Minibinder design against a FabA-like protein

The target is a FabA-like protein from Sphaerotilaceae.

Target sequence: MPTADHTVPVDHPSFAGHFPGHPILPGVVMLAQVSECLLADVQAATLLGDAPRLGAVKFLAPIGPGARLRIGWDCGATRVRFDVTLLDSAGAAERPAVSGHFDARPAPGANDVR

Starting binder sequence: QYEGPEDFSDDEEPSEETIKKAEEVFEKFKKKNPGKSPQLYSFAYEIIIKALKKGLKPESEKFYIYVQ

All structures and effects described here are computed predictions, assessed at the binding interface, and none is measured.

Round 1. Glu6Phe + Gln39Ile in the binder leaves predicted affinity about the same. Position 6, in the binder's strand, trades a backbone hydrogen bond with target Phe59 for glancing contact with target Val57, Lys58 and Phe59. In the second helix, Ile39 only skims target Ser35 and Leu39, as glutamine did. Neither hydrophobic side chain finds much to bury itself against, and the starting design remains the parent sequence, the best so far.

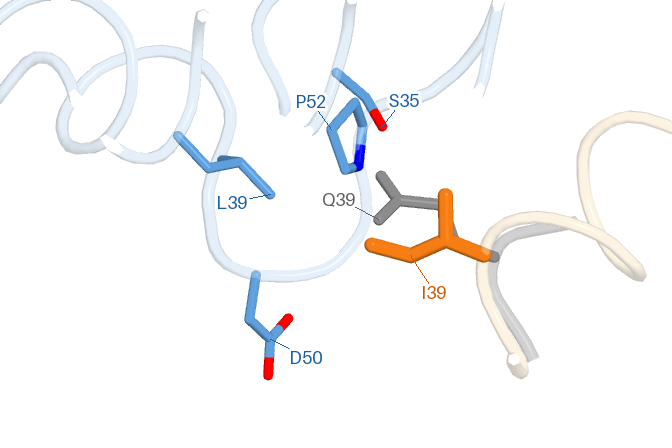
Gln39Ile beside target Ser35, Leu39, Asp50 and Pro52, with the old side chain gray, the new one orange and target residues blue. Only one of the repeated predictions is pictured each time, with dashes for its possible hydrogen bonds; a bond that most other predictions lack is treated as absent in the text.

Round 2. Glu3Leu + Glu46Leu is predicted to weaken binding. Loop residue Glu3 has no lasting contact with the target, while Glu46, in the second helix, brushes target Arg53 and Leu54. The variant cannot be placed reliably, so contacts do not explain the result, and it is dropped.

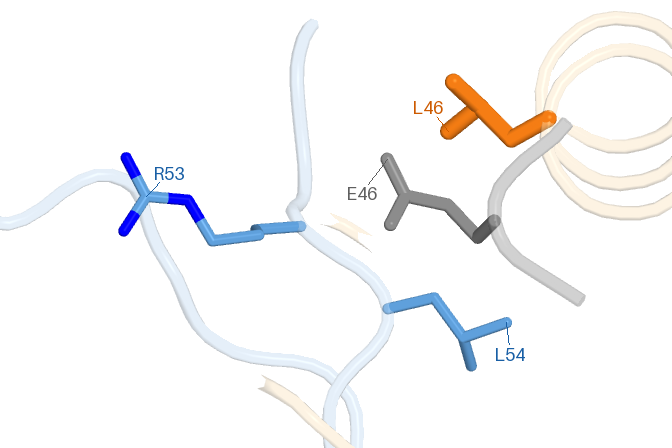
Glu46Leu with target Arg53 and Leu54.

Round 3. Ser9Ala makes little difference to predicted binding. This loop position just past the strand loses its faint touch on target Ala56, and binder Glu61 comes away from target Phe19. The serine hydroxyl appears dispensable, but removing it brings no benefit, so the parent sequence stays.

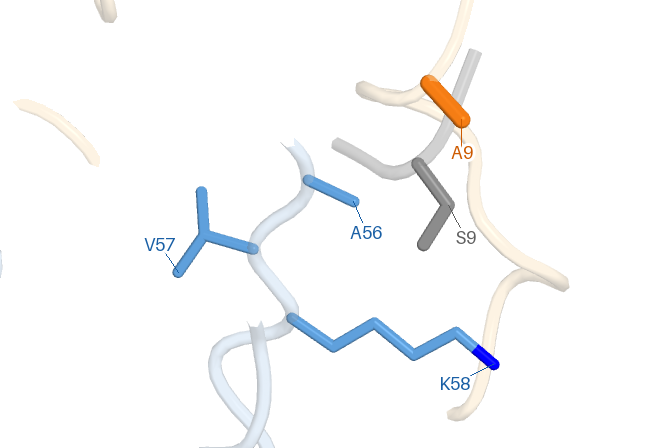
Ser9Ala near target Ala56, Val57 and Lys58.

Round 4. Ala44Ser + Glu46Gln comes out ahead in the prediction. Both sit in the second helix. Ser44 grazes target Val28 just as alanine did, whereas Gln46 turns a marginal contact into hydrogen bonds with the backbone of target Pro52 and Leu54. An amide can donate to backbone carbonyls, which a carboxylate cannot. That is a plausible explanation, although neither replacement is tested alone. The pair enters the parent sequence.

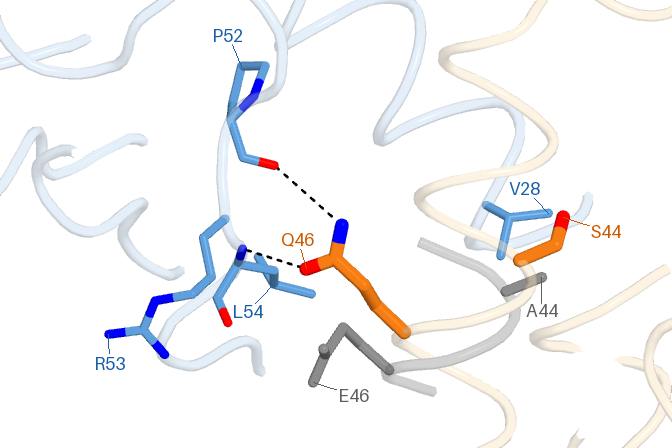
Glu46Gln and Ala44Ser with target Val28, Pro52, Arg53 and Leu54.

Round 5. Tyr66Lys + Gln68Asn brings a large predicted loss. Tyr66, in the third helix, forms backbone hydrogen bonds with target Gly27 and Val28 and rests against target Phe59. Terminal Gln68 lightly touches target Ser14, His18 and Pro26. The variant has no dependable binding geometry and is discarded. Putting a charge in place of an aromatic contact may be responsible, but the two effects cannot be separated.

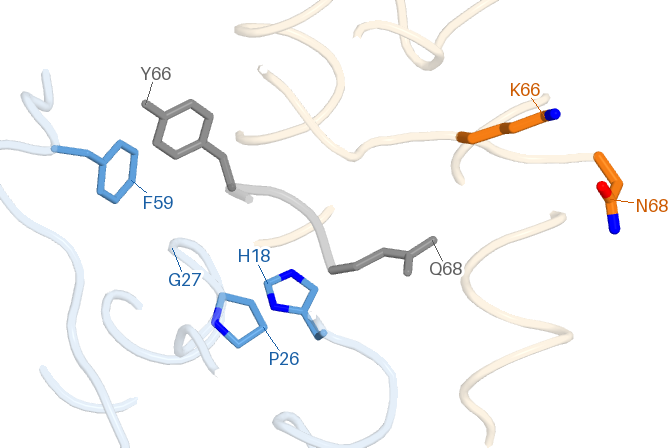
Tyr66Lys and Gln68Asn laid onto the earlier pose, with target His18, Pro26, Gly27 and Phe59.

Round 6. With Ser44Ile + Ile65Tyr, predicted affinity decreases. Ser44 lies at the edge of target Val28, and Ile65, in the third helix, leans on target Phe19 while its backbone bonds to target Gly27. Both replacements add bulk, so crowding is possible, but the variant's placement is too uncertain to show it. Neither is kept.

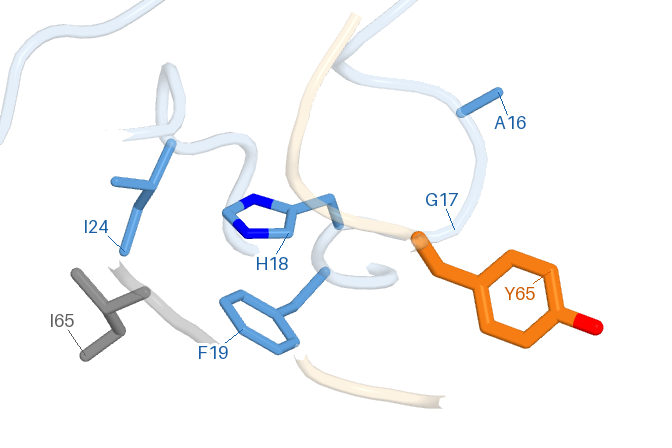
Ile65Tyr laid onto the earlier pose, with target Ala16, Gly17, His18, Phe19 and Ile24.

Round 7. Tyr2Thr + Ser44Glu is predicted to impair binding. From the N-terminal loop, Tyr2 covers target Ala61 and Pro62 and hydrogen-bonds to the target backbone from Phe59 to Ala61, all of which the shorter threonine gives up. Glu44 presses against target Val28, a poor partner for a charge. The binder moves, separating its Pro5 from target Leu60 and breaking its Tyr66 bond to target Gly27. Either replacement could contribute, and both are dropped.

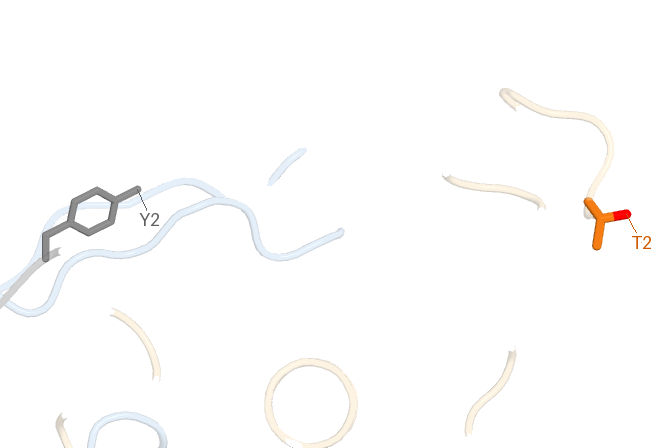
Tyr2Thr, with the old binder laid onto the new pose.

Round 8. Asp7Ser + Gln39Glu gives a predicted loss and is set aside. Strand residue Asp7 lies against target Lys58, and Gln39 skirts target Ala32, Ser35, Leu39 and Asp50. The pair removes an acid beside a lysine and adds one near an aspartate. Both may be electrostatically unfavorable, though no trustworthy structure is available to check this.

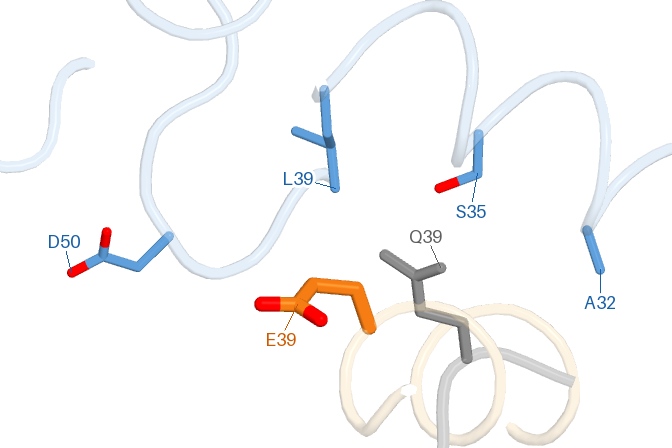
Gln39Glu with target Ala32, Ser35, Leu39 and Asp50.

Round 9. Ser9Ala + Phe43Tyr is predicted to weaken binding sharply. Ser9 has only slight contact with target Gly55 and Ala56, but Phe43, in the second helix, nestles among target Leu31, Ala32, Ser35 and Phe102. Since Ser9Ala was neutral in an earlier parent sequence, tyrosine is the likelier cause, perhaps because this mostly nonpolar pocket cannot accommodate a hydroxyl. The variant finds no reliable position and is not kept.

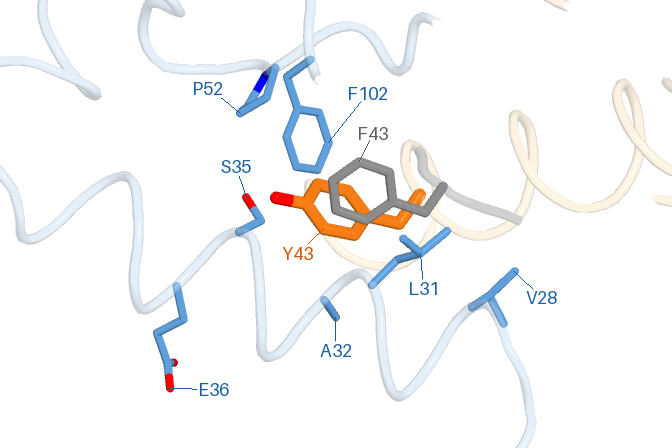
Phe43Tyr laid onto the earlier pose, with target residues including Leu31, Ala32, Ser35 and Phe102.

Round 10. Glu6Ser comes out behind in the prediction. The strand's backbone hydrogen bond to target Phe59 disappears, the binder repositions, and its Tyr66 loses the bond to target Gly27. A side chain can evidently influence contacts made through the backbone. The missing Phe59 bond may not be the whole reason, since the Phe6 variant also lacked it without a net cost. Glu6 stays.

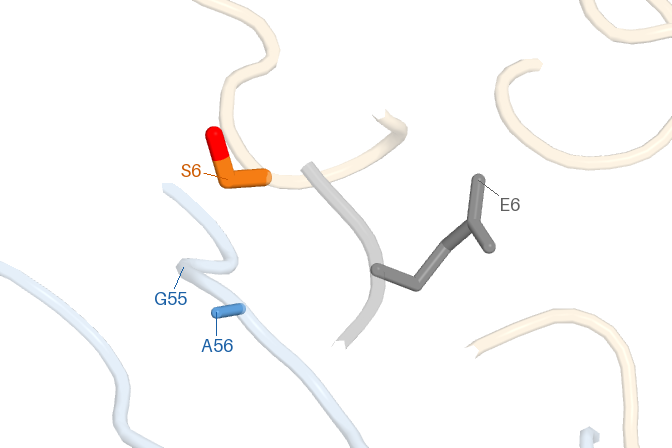
Glu6Ser, with the old binder laid onto the new pose and target Gly55 and Ala56 drawn.

Round 11. Ser9Ile lowers predicted affinity. Isoleucine sits firmly against target Ala56, where serine made only passing contact, so the contacts do not account for the loss. A bulky, branched side chain may suit this loop less well than serine or alanine. Ser9 is retained.

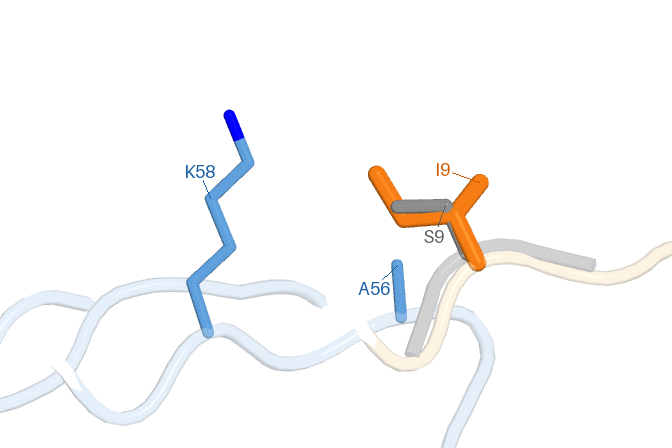
Ser9Ile with target Ala56 and Lys58.

Round 12. Phe8Tyr + Ser44Thr is predicted to impair binding. Strand residue Phe8 bonds to the backbone of target Val57 and lays its ring on target Val57 and Phe59. Tyr8 holds none of this, while Thr44 still just reaches target Val28. The binder shifts, and its Pro5, Asp7 and Ile47 part from target Leu60, Lys58 and Phe59 respectively, although its Lys50 gains a bond to the target Leu54 backbone. A hydroxyl on this greasy patch is a plausible cause, without being isolated. The parent sequence stands.

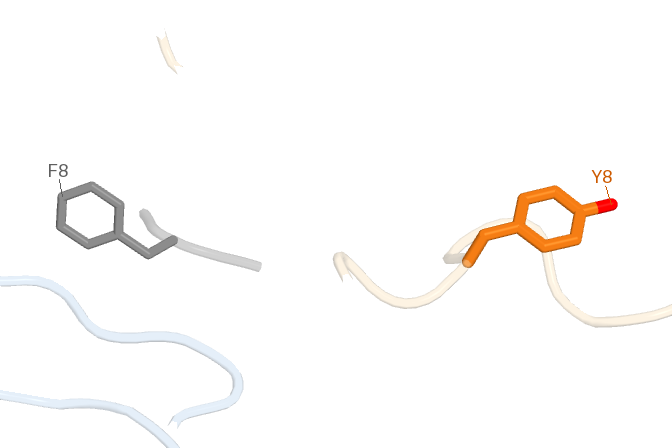
Phe8Tyr, with the old binder laid onto the new pose.

Round 13. Phe8His + Lys50Leu produces a large predicted loss. Histidine is more polar than the ring that covers target Val57 and Phe59. Lys50, in the second helix, runs along target Leu54 and hydrogen-bonds to the target Gly55 backbone, which a leucine side chain cannot do. The variant's placement is uncertain, either replacement could be responsible, and neither is carried forward.

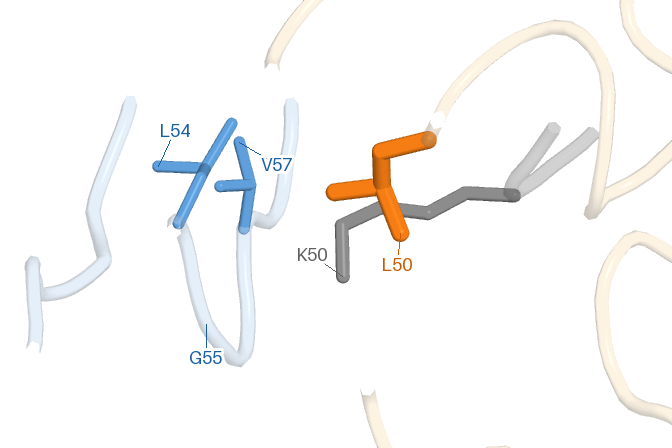
Lys50Leu with target Leu54, Gly55 and Val57.

Round 14. Predicted affinity decreases with Gln1Tyr + Ser9Thr. Terminal Gln1 grazes target His22, whereas tyrosine finds no stable partner. The binder settles differently, leaving Thr9 loosely near target Arg53 and away from target Gly55 and Ala56. Threonine branches as isoleucine does, which may matter here, but such light contacts settle little. The pair is dropped.

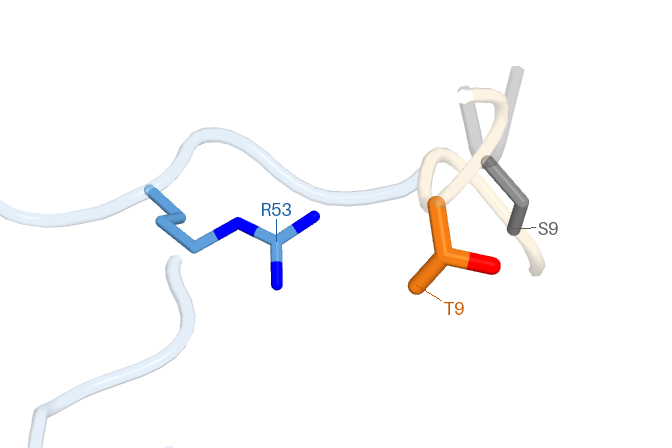
Ser9Thr near target Arg53, with the old binder laid onto the new pose.

Round 15. Gln39Arg is predicted to strengthen binding. Arginine makes only light contact with target Ser35, Leu39, Asp50 and Pro52, so no new close interaction explains the gain. Its positive charge may complement nearby target Glu36 and Asp50, which would fit the neutral result with isoleucine and the loss with glutamate, both tested in pairs. Arg39 joins the parent sequence.

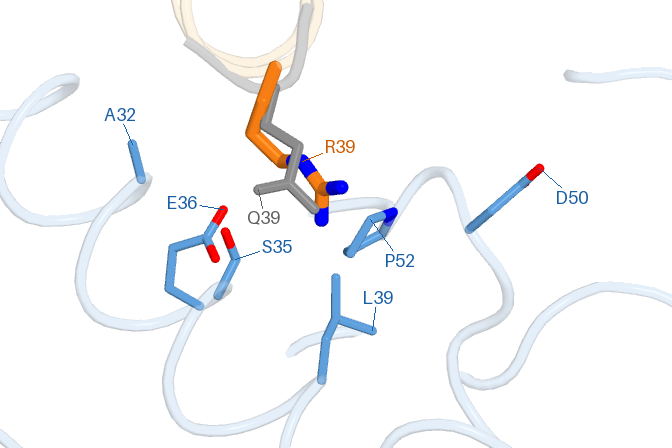
Gln39Arg with target Ala32, Ser35, Glu36, Leu39, Asp50 and Pro52.

Round 16. Pro5Glu + Tyr64Lys yields a large predicted gain. Loop residue Glu5 merely brushes target Phe59 and Leu60, and binder Tyr2 takes up the contact with Leu60 that proline had. In the third helix, Lys64 keeps the backbone hydrogen bond to target His18 and the contact with target Phe19, but no longer stacks against His18. These modest changes do not explain the size of the effect, and neither replacement can be credited alone. Both enter the parent sequence.

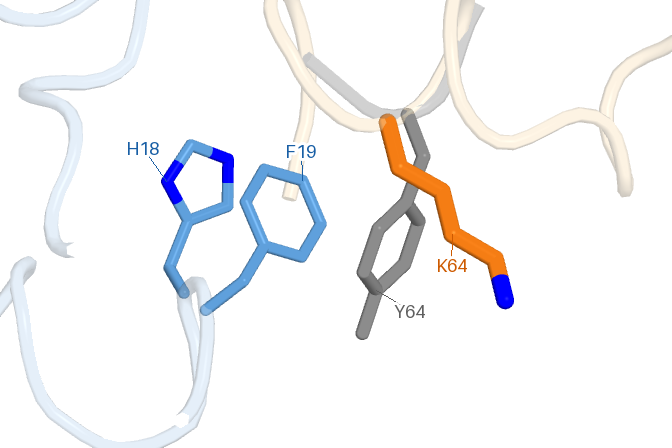
Tyr64Lys with target His18 and Phe19.

Round 17. Leu40Trp is predicted to impair binding severely. Leu40, in the second helix, fits against target Val28 and Val29. Tryptophan instead lies on target Ala32 and Glu36 and bonds to the Ala32 backbone. The binder is displaced, and its Tyr2, Phe29 and Phe43 gain contacts with target Phe59, Val28 and Pro52 respectively. However, its strand loses the backbone bonds to target Val57 and Phe59 and the contact with target Lys58. The larger ring seems to pry the strand loose, and Leu40 stays.

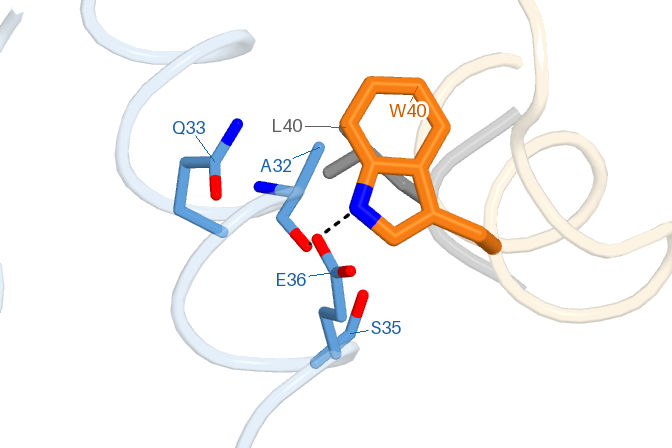
Leu40Trp with target Ala32, Gln33, Ser35 and Glu36, the old binder laid onto the new pose.

Round 18. Phe8Tyr + Ser9Asp comes out far behind in the prediction. Tyr8 again loses hold of target Val57 and Phe59, and Asp9 gives up serine's faint contact with target Ala56 and Val57. Binder Glu6 also loses its bond to target Phe59, and binder Tyr2 leaves target Ala61 and Pro62. The repeated detachment points toward tyrosine, though aspartate may add to it. Both are discarded.

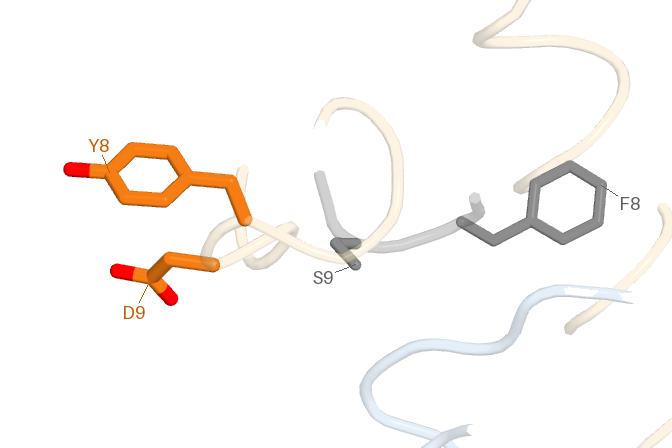
Phe8Tyr and Ser9Asp, with the old binder laid onto the new pose.

Round 19. Gln46Met + Gln68Tyr causes a steep drop in predicted affinity. Met46 lies against target Leu54 but cannot reproduce glutamine's hydrogen bonds to the target Pro52 and Leu54 backbone. Tyr68 only skims target His18, on which Gln68 rested. Binder Glu5 draws closer to target Leu60, apparently too little to compensate. The result fits a role for the amide at 46 without isolating it, and the parent sequence is unchanged.

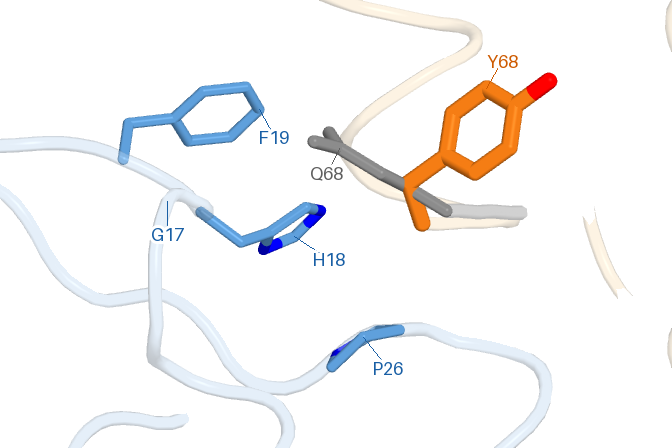
Gln68Tyr with target Gly17, His18, Phe19 and Pro26.

The best design is the one from round 16, carrying Pro5Glu + Gln39Arg + Ala44Ser + Glu46Gln + Tyr64Lys. It is far ahead of the start in predicted binding, and its interface is modelled with confidence. In this structure, binder Arg39 forms a salt bridge with target Glu36, lies against target Leu39 and hydrogen-bonds to the target Asp50 backbone.

Final binder sequence: QYEGEEDFSDDEEPSEETIKKAEEVFEKFKKKNPGKSPRLYSFSYQIIIKALKKGLKPESEKFKIYVQ

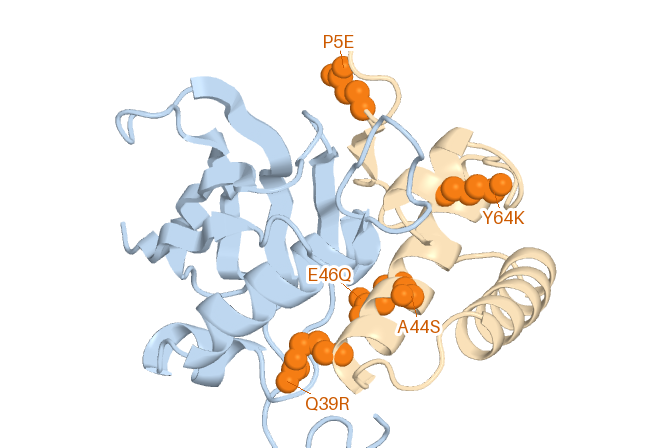
The final complex, with the target pale blue, the binder pale orange and the side chains that differ from the start as orange spheres.

The predictions favor a binder whose strand, Glu6 to Phe8, pairs with target Val57 to Phe59, with an unsubstituted phenyl ring at 8 and Tyr2 covering target Leu60 to Pro62. The second helix supplies nonpolar Leu40, Phe43 and Ile47 to the surface around target Val28, Leu31 and Leu54. Around that core, the favored side chains are arginine at 39 by the target's acids, and hydrogen-bond donors at 46 and 50 for its exposed backbone. Binder residues 64 to 66 bond through their backbone to target His18, Gly27 and Val28, with Ile65 and Tyr66 covering target Phe19 and Phe59. Glu5 and Lys64 are favored as a pair.

The predictions argue against tryptophan at binder position 40, serine at 6 and isoleucine at 9. Less directly, from paired replacements, they disfavor polar rings at 8 and 43, an acid at 39, nonpolar side chains at 46 and 50, and anything much larger than serine at 44. Extra hydrophobic contact is not enough to improve predicted binding, especially when it costs backbone hydrogen bonds.